Nanobody designs against a YlxR domain-containing protein from Rhodothermus marinus

Target sequence: MSKKHVPIRSCVVCRTRRPKHELVRIVRRPDGRVELDPEQKKPGRGAYLCPQPSCWKLKAVIPRLQRALRTELDAEARAALAAWTERMQRATPADAGT

Starting nanobody (VHH): QVQLVESGGRLVQTGGSLRLSCAASGDTSSIYVMGWFRQAPGKEREFVAAILWSLDSTYYADSVAGRFTISRDNAKNTVALQMNSLKPEDTAIYYCAAGDVNDLVGTFAYWGQGTQVTVSS

The predicted pose of the binder on its target:
């Protein structure tokens, strides 16, 4: 009988410890590009955020991701992060007026 | 369900200007971001610029910052890319792209057919 081992990670913003699968992964790929990795399958150095909007205030997110990933975020990565925050505010509720 | 149609690509001289336009049609209520990418022969597609729908925040690749401006016409669901001080290295097919709040895999779900921009020496 195997023992249950659940990898634990801390959110880079709120520092809450959670099971890895409950967090949104941001990855620095081996080629240096930074991108969202919601499926957590991309190779590279990972950083993790809670999926809740309070942890996605970009002024706090960007410097903490840059520290955790040991790289600057380029404009594409910054645009993707900002788009994800707007998506979180509009997800599913974008069709709520129907 | 969303179609994107680019226009405005043509041949221009180095130092010239060009305005690209992208019209979104169909069920555009789910769109939350639009942007431009480009692909030169033999190179990977690269990010050029993006604009967020509700925040009007804009983002530019370093290679185009200060020369290109992305803008949005709210009345027409249209995004434009004003390109100034064009260089031969700006030669590429330019693609309009849009993000759908329901697509969990990536930021941009919809893509146009592309419009060719050629900058001559």
């Amino acid at each position: 009988m195997s023992k249950k081992h659940v990898p634990i990670r801390s959110c880079v913003v709120c520092r809450t410890r959670r099971p890895k699968h409950e967090l949104v992964r941001i990855v620095r790929r081996p080629d240096g590009r930074v991108e969202l990795d919601p499926e957590q399958k991309k190779p590279g150095r990972g950083a993790y955020l809670c999926p809740q909007p309070s942890c996605w205030k970009l002024k706090a997110v960007i410097p903490r991701l840059q520290r955790a990933l040991r790289t600057e975020l380029d404009a594409e990565a910054r645009a993707a992060l900002a788009a994800w925050t707007e998506r979180m505010q509009r997800a599913t509720p974008a069709d709520a007026g129907t | 369900q969303v179609q994107l149609v680019e226009s405005g690509g043509r041949l221009v001289q180095t130092g010239g200007s060009l305005r690209l336009s992208c019209a979104a049609s169909g069920d555009t209520s789910s769109i939350y971001v639009m942007g431009w990418f480009r692909q030169a022969p033999g190179k990977e597609r690269e990010f050029v610029a993006a604009i967020l729908w509700s925040l009007d925040s804009t983002y530019y690749a370093d290679s185009v910052a200060g020369r290109f401006t992305i803008s949005r016409d709210n009345a027409k669901n249209t995004v434009a890319l004003q390109m100034n001080s064009l260089k031969p290295e700006d030669t590429a097919i330019y693609y309009c792209a849009a993000g759908d709040v329901n697509d969990l895999v990536g930021t941009f779900a919809y893509w146009g057919q592309g419009t060719q921009v050629t900058v001559s020496s």

The site is mainly a helical stretch of the target from Ala75 to Met88, rich in alanine and carrying Trp84, Glu86 and Arg87, with Arg90 in the loop beyond. The binder meets it with its three binding loops, CDR1, CDR2 and CDR3, and with framework Phe47. Numbering is sequential along each chain. All structures and binding effects here are computed, and none is measured. Every swap is made in the binder and judged against the baseline, the best design so far.

What happens when valine 33 in CDR1 changes to glutamate?

Prediction: A large loss in silico. Val33 rests against target Ala83, whereas the glutamate design has no reliable placement. An alanine methyl group offers a carboxylate nothing, so burying the charge is probably costly.

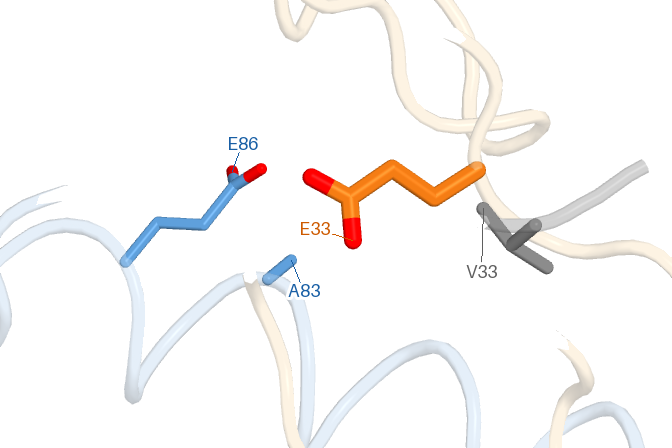
Valine 33 to glutamate near target Ala83 and Glu86, with the old side chain gray, the new one orange and target residues blue. Each close-up shows one of several predicted models, with close polar atoms joined by dashes; a bond that most other predictions lack is treated as absent in the text.

How does leucine 52 to asparagine, in CDR2, fare?

Prediction: It ranks far worse. Leu52 covers target Ala82 and Ala83, and with asparagine the complex cannot be modelled confidently. A shorter, polar amide is probably a poor fit for two methyl groups.

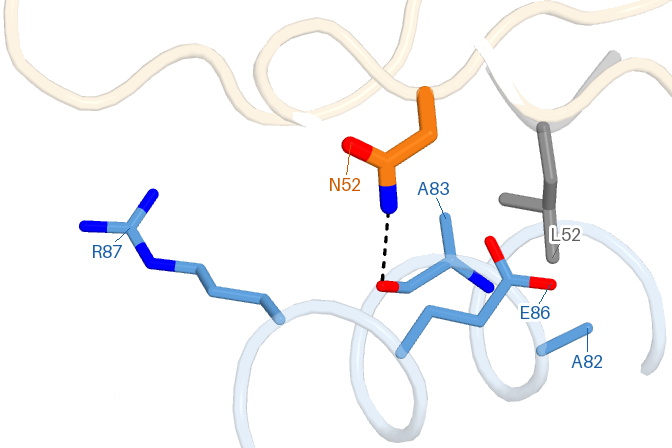
Leucine 52 to asparagine, with target Ala82, Ala83, Glu86 and Arg87.

What follows from aspartate 103 to glycine in CDR3?

Prediction: The design underperforms in silico. Asp103 only grazes target Arg87, and glycine makes no lasting contact. So small a change in contact explains little, though lost charge attraction or a floppier loop could contribute.

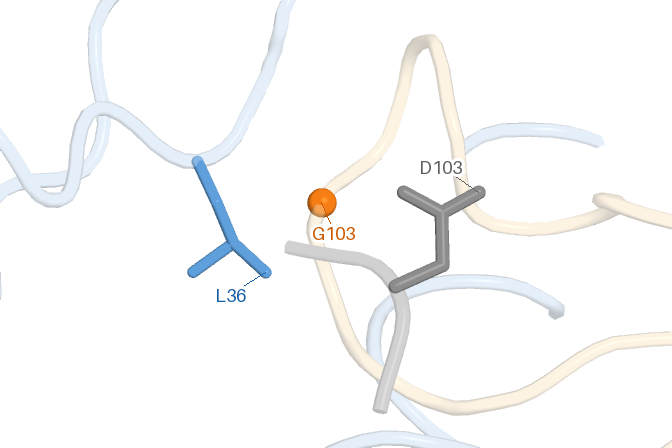
Aspartate 103 to glycine near target Leu36, with the old binder laid onto the new pose.

What about tyrosine 32 to asparagine in CDR1, with aspartate 103 to serine?

Prediction: The pair is far inferior by the score. Tyr32 lies across target Ala83, Glu86, Arg87 and Arg90, while Asp103 brushes Arg87. The variant has no trustworthy binding position, and the effects of removing the ring and the charge cannot be separated.

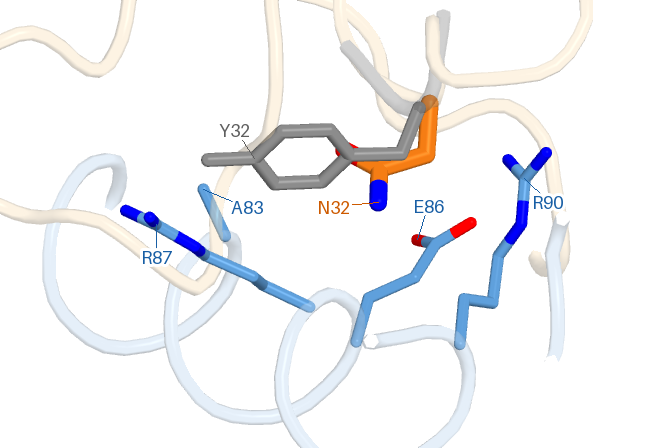
Tyrosine 32 to asparagine, overlaid on the earlier pose, with target Ala83, Glu86, Arg87 and Arg90.

How does the binder take leucine 52 to tryptophan, with threonine 107 to tryptophan in CDR3?

Prediction: A large predicted loss. Leu52 sits on target Ala82 and Ala83, and Thr107 skims Ala80 and Ala83. With two indole rings, no dependable complex emerges. Alanines let a partner approach closely, so there may be no room for such bulk at one or both positions.

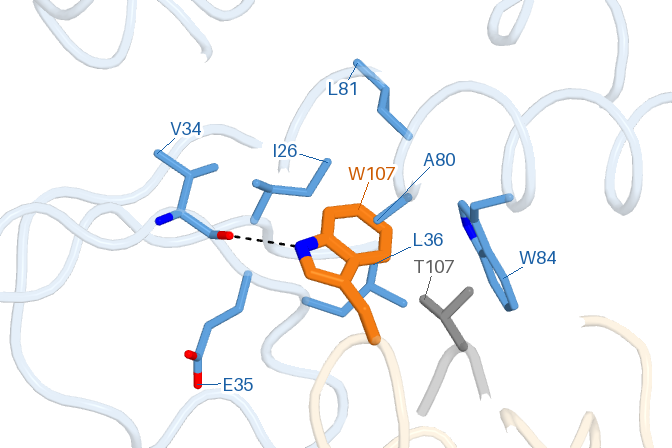
Threonine 107 to tryptophan, with target residues including Leu36, Ala80 and Trp84.

What comes of tyrosine 32 to phenylalanine, with glycine 106 to methionine in CDR3?

Prediction: The design ranks better and becomes the baseline. Phe32 keeps the ring against target Ala83, Glu86 and Arg87 but leaves Arg90. Where Gly106 has no stable contact, the Met106 backbone hydrogen-bonds to Arg87. The backbone of binder Asp100 also bonds to Arg87, that of Val101 lets go, and Leu104 settles on target Trp84. A better-seated CDR3 may be the reason, although neither swap is tested alone.

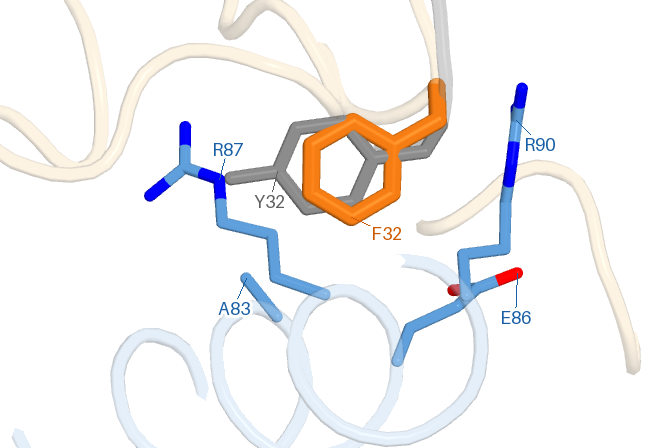
Tyrosine 32 to phenylalanine, with target Ala83, Glu86, Arg87 and Arg90.

How do leucine 104 to phenylalanine and threonine 107 to leucine, both in CDR3, compare?

Prediction: They are inferior by the score. Phe104 adds target Arg87 to the existing Trp84 contact. Leu107, however, only leans on Ala80 and Ala83, giving up threonine's hydrogen bond to Trp84 and its backbone bond to Arg87. Binder Met106 also loses its bond to Arg87, while Val101 regains one. The extra nonpolar contact apparently does not repay the lost bonds.

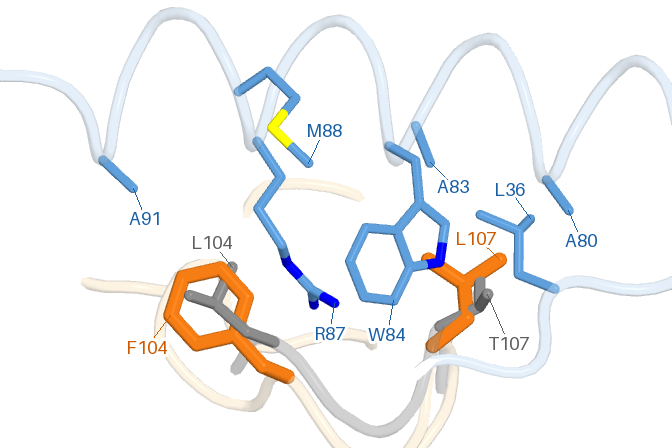
Leucine 104 to phenylalanine and threonine 107 to leucine, with target residues including Ala80, Ala83, Trp84 and Arg87.

What is the effect of phenylalanine 32 to asparagine, with valine 101 to isoleucine in CDR3?

Prediction: The design underperforms heavily in silico. In the baseline, Phe32 covers target Ala83, Glu86 and Arg87, and Val101 lies against Arg87 and Arg90. The variant's placement is uncertain, so no new contacts show which swap is responsible.

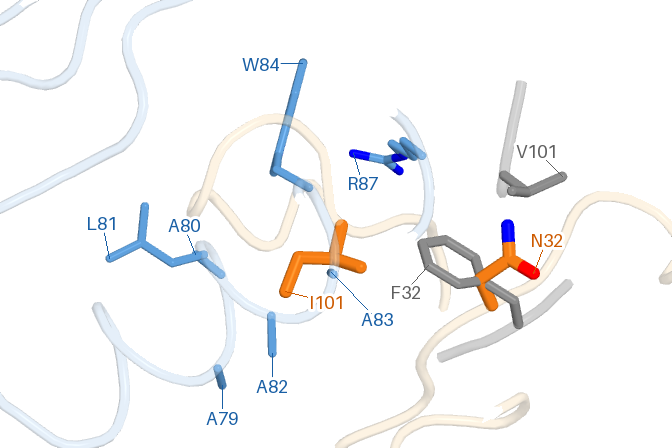
Phenylalanine 32 to asparagine and valine 101 to isoleucine, overlaid on the earlier pose, with target residues including Ala83, Trp84 and Arg87.

Where does leucine 104 to arginine leave the design?

Prediction: It outperforms the baseline in silico and replaces it. Leu104 rests on target Trp84, whereas Arg104 brings a positive charge close to Arg87, and binder Leu52 slips off Ala83. These contacts do not explain the gain, since like charges ordinarily repel.

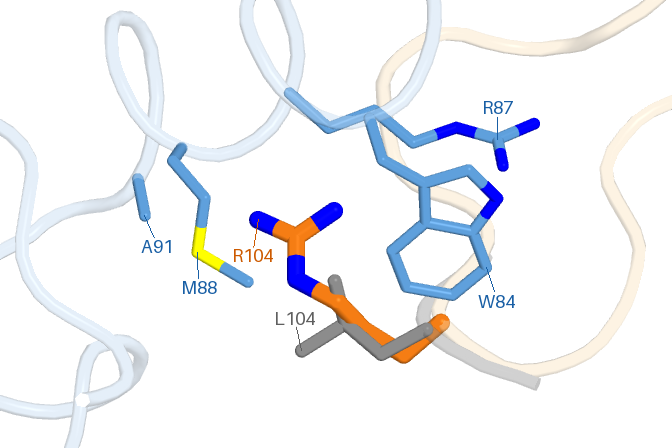
Leucine 104 to arginine, with target Trp84, Arg87, Met88 and Ala91.

What results from phenylalanine 32 to leucine, with valine 101 to aspartate?

Prediction: The pair ranks worse. Leu32 keeps target Glu86 and Arg87 and reaches Arg90, but leaves Ala83. Asp101 trades valine's nonpolar contact with Arg90 for a salt bridge. An exposed ion pair competes with water, and may not make up for the lost packing.

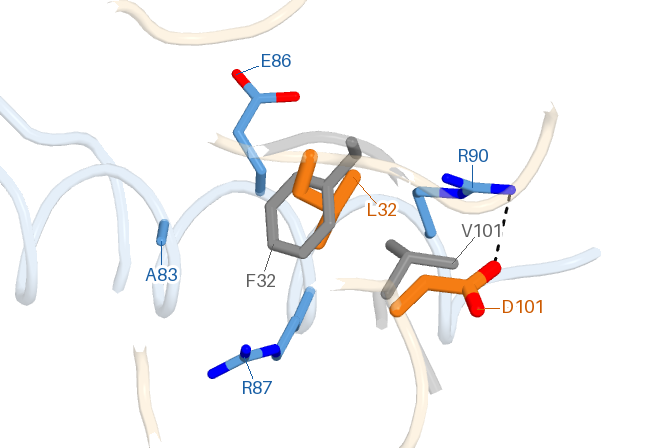
Phenylalanine 32 to leucine and valine 101 to aspartate, with target Ala83, Glu86, Arg87 and Arg90.

How does phenylalanine 32 to asparagine fare alongside methionine 106 to serine?

Prediction: A predicted gain, and both swaps join the baseline. In place of the ring's packing, Asn32 hydrogen-bonds to the backbone of target Ala83 and to Glu86 and Arg87, while still touching Arg87. An amide suits this spot because it both donates and accepts hydrogen bonds. Ser106 keeps the backbone bond to Arg87. Binder Val33 and Leu52 regain Ala83, and Ser54 bonds to Glu86. Asn32 also appears in two designs that rank far worse, so its value probably depends on its neighbours, here including Arg104 and Ser106.

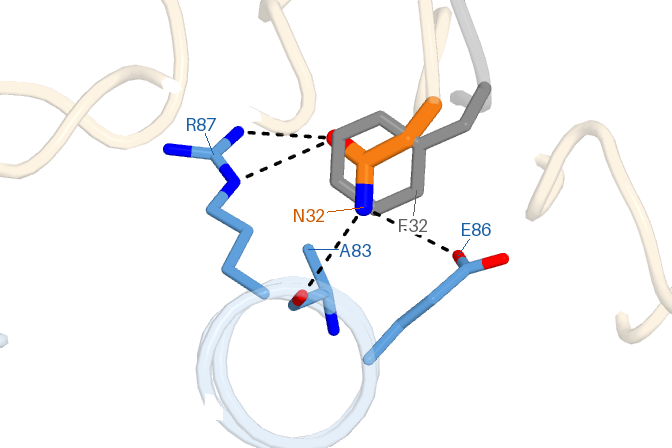
Phenylalanine 32 to asparagine, with target Ala83, Glu86 and Arg87.

What happens with valine 33 to isoleucine and valine 101 to aspartate?

Prediction: The design is far inferior by the score. The valines contact target Ala83 and the Arg87 and Arg90 pair, respectively, and without them no convincing complex forms. Asp101 docks in an earlier design, which hints that isoleucine crowds Ala83, but the backgrounds differ.

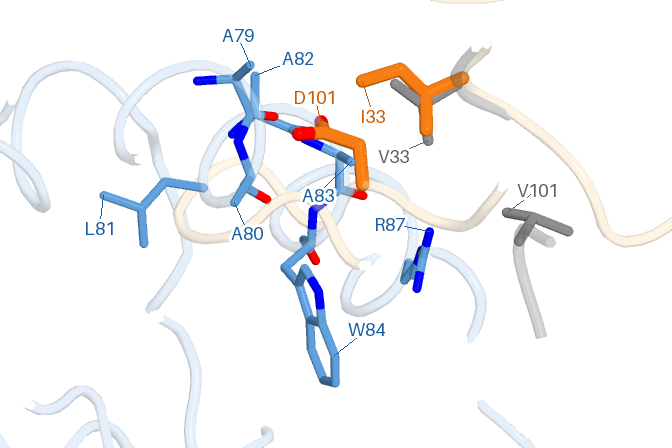
Valine 33 to isoleucine and valine 101 to aspartate, overlaid on the earlier pose, with target residues including Ala83, Trp84 and Arg87.

What about tyrosine 59 to arginine in CDR2, with serine 106 to glycine?

Prediction: A large loss in silico. Tyr59 spans target Arg78, Ala79 and Ala82, and the Ser106 backbone bonds to Arg87. The variant cannot be placed with confidence. Arginine may cover the alanines poorly and repel Arg78, while glycine may loosen CDR3.

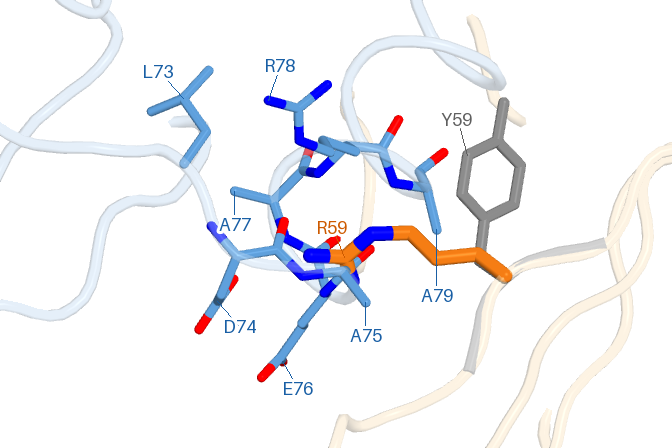
Tyrosine 59 to arginine, overlaid on the earlier pose, with target residues including Ala75, Glu76, Arg78 and Ala79.

How do leucine 52 to isoleucine and arginine 104 to leucine perform together?

Prediction: They rank far worse. Leu52 covers target Ala82 and Ala83, and in this baseline Arg104 lies along Arg87 and hydrogen-bonds to its backbone. The variant has no reliable docking. A leucine side chain cannot make that bond, and isoleucine's earlier branching may fit the alanines badly.

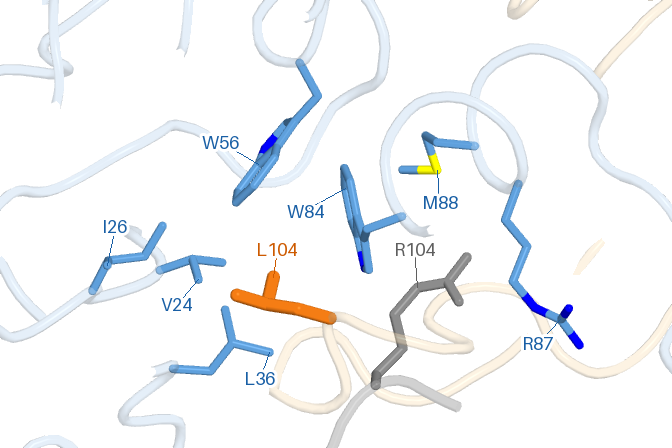
Arginine 104 to leucine, with target residues including Trp84, Arg87 and Met88.

What follows from valine 101 to leucine, with serine 106 to aspartate?

Prediction: The design underperforms by a wide margin in silico. The binder shifts, and neither new residue holds the target, ending Val101's contact with Arg87 and Arg90 and Ser106's bond to Arg87. Binder Asn32 and Arg104 also lose bonds to Arg87, and Thr107 stops packing against Trp84. These contacts seem to depend on one another.

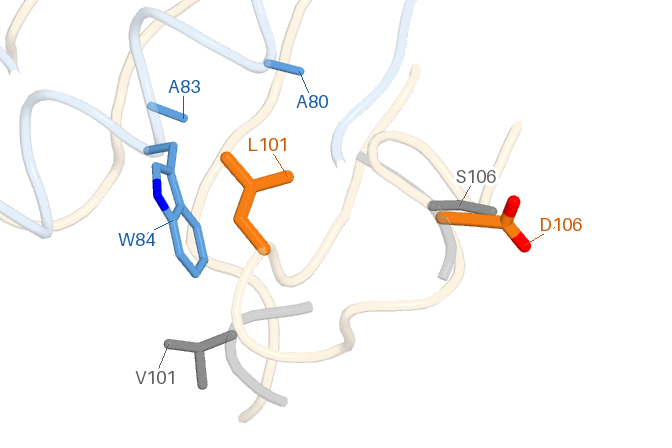
Valine 101 to leucine and serine 106 to aspartate, with target Ala80, Ala83 and Trp84 and the old binder laid onto the new pose.

What is the effect of serine 54 to lysine in CDR2, with glycine 99 to glutamine in CDR3?

Prediction: A large predicted loss. Ser54 hydrogen-bonds to target Glu86, and Gly99 lightly touches Arg87. The variant's position is unresolved. Lysine could in principle pair with Glu86, but either longer side chain may be too big for its place.

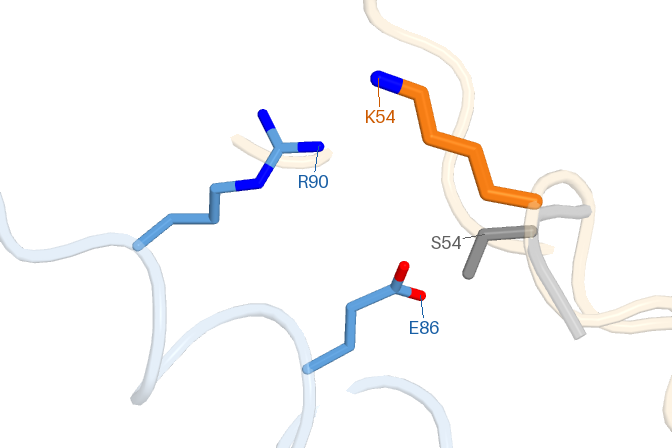
Serine 54 to lysine, overlaid on the earlier pose, with target Glu86 and Arg90.

How does CDR3 respond to valine 101 to proline and valine 105 to lysine?

Prediction: The result is far inferior by the score. Pro101 keeps target Arg87 but loses Arg90. Lys105, like valine, only brushes Pro38, Glu39 and Trp84, forming no salt bridge. Binder Asn32 loses its bond to Arg87, and Arg104 loses both its bond and its packing there, perhaps because the loop changes shape.

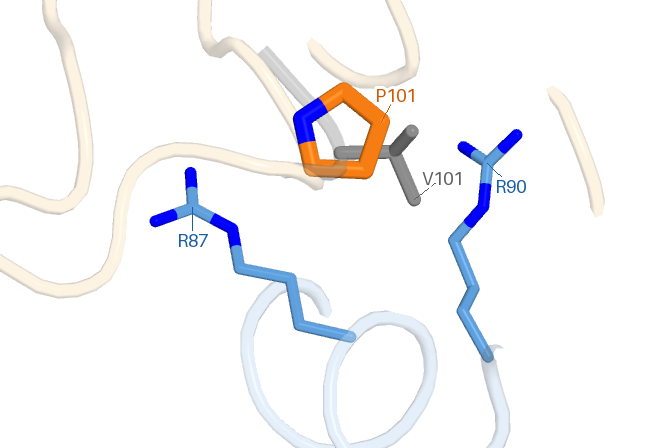
Valine 101 to proline, with target Arg87 and Arg90.

What comes of aspartate 103 to threonine, with valine 105 to proline?

Prediction: The design ranks far worse. Thr103 preserves aspartate's backbone bond to target Arg87, and Pro105 skims Pro38 and Glu39 but no longer Trp84. Binder Phe37 gains contact with target Glu76, yet Asn32's bond to Arg87 and Arg104's hold on it both disappear. The damage seems largely indirect.

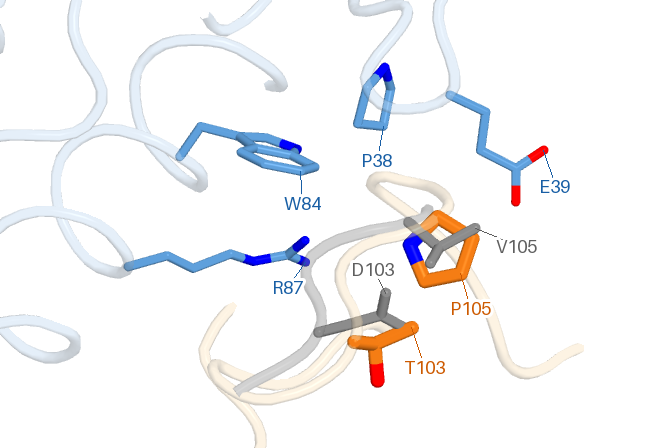
Aspartate 103 to threonine and valine 105 to proline, with target Pro38, Glu39, Trp84 and Arg87.

How do asparagine 32 to phenylalanine and arginine 104 to proline fare?

Prediction: They underperform heavily in silico. Phe32 lies on target Ala83, Glu86 and Arg87 without the amide's hydrogen bonds. Pro104 gives up Arg87 and merely grazes Pro38 and Trp84. Binder Val101 gains a backbone bond to Arg87, but Val33 leaves Ala83 and Thr107 no longer packs against Trp84. The lost polar network plausibly accounts for the drop.

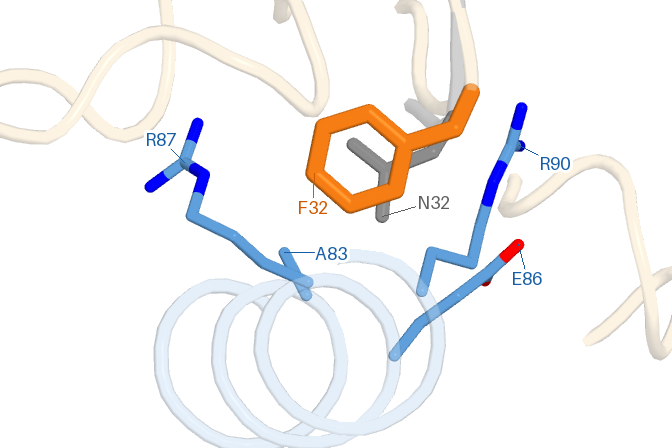
Asparagine 32 to phenylalanine, with target Ala83, Glu86, Arg87 and Arg90.

The best design overall carries tyrosine 32 to asparagine, leucine 104 to arginine and glycine 106 to serine. It ranks far better than the start, and its interface is predicted with confidence.

Final sequence: QVQLVESGGRLVQTGGSLRLSCAASGDTSSINVMGWFRQAPGKEREFVAAILWSLDSTYYADSVAGRFTISRDNAKNTVALQMNSLKPEDTAIYYCAAGDVNDRVSTFAYWGQGTQVTVSS

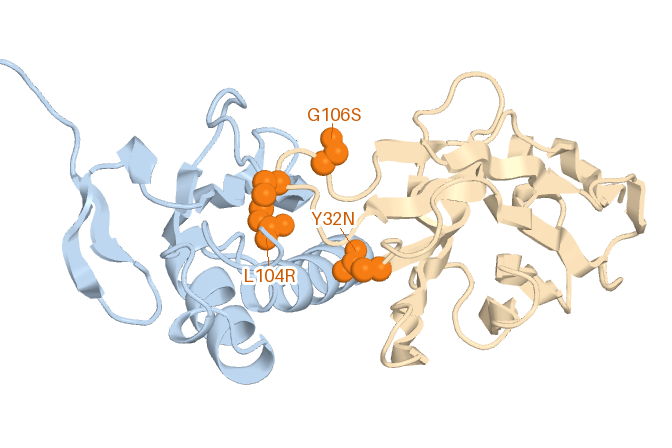
The whole final complex, target pale blue and binder pale orange, with side chains that differ from the start as orange spheres.

The predictions favor a binder that surrounds target Arg87 with hydrogen bonds. The backbones of binder Asp100, Asp103, Ser106 and Thr107 all bond to it, Arg104 bonds to its backbone, and Val101 lies against it and Arg90. With this CDR3, they favor an amide at binder position 32, linking target Ala83, Glu86 and Arg87, and small hydroxyl side chains at 54 and 107, facing Glu86 and Trp84.

Over the target's alanines, they favor closely fitted nonpolar surfaces: binder Val33 on Ala83, Leu52 on Ala82 and Ala83, and the rings of Phe47 and Tyr59 around Ala79. They disfavor charge at 33 and a polar amide at 52. Evidence from paired swaps, which is less certain, also argues against bulky side chains facing the helix, replacing Val101, and prolines at 101, 104 or 105.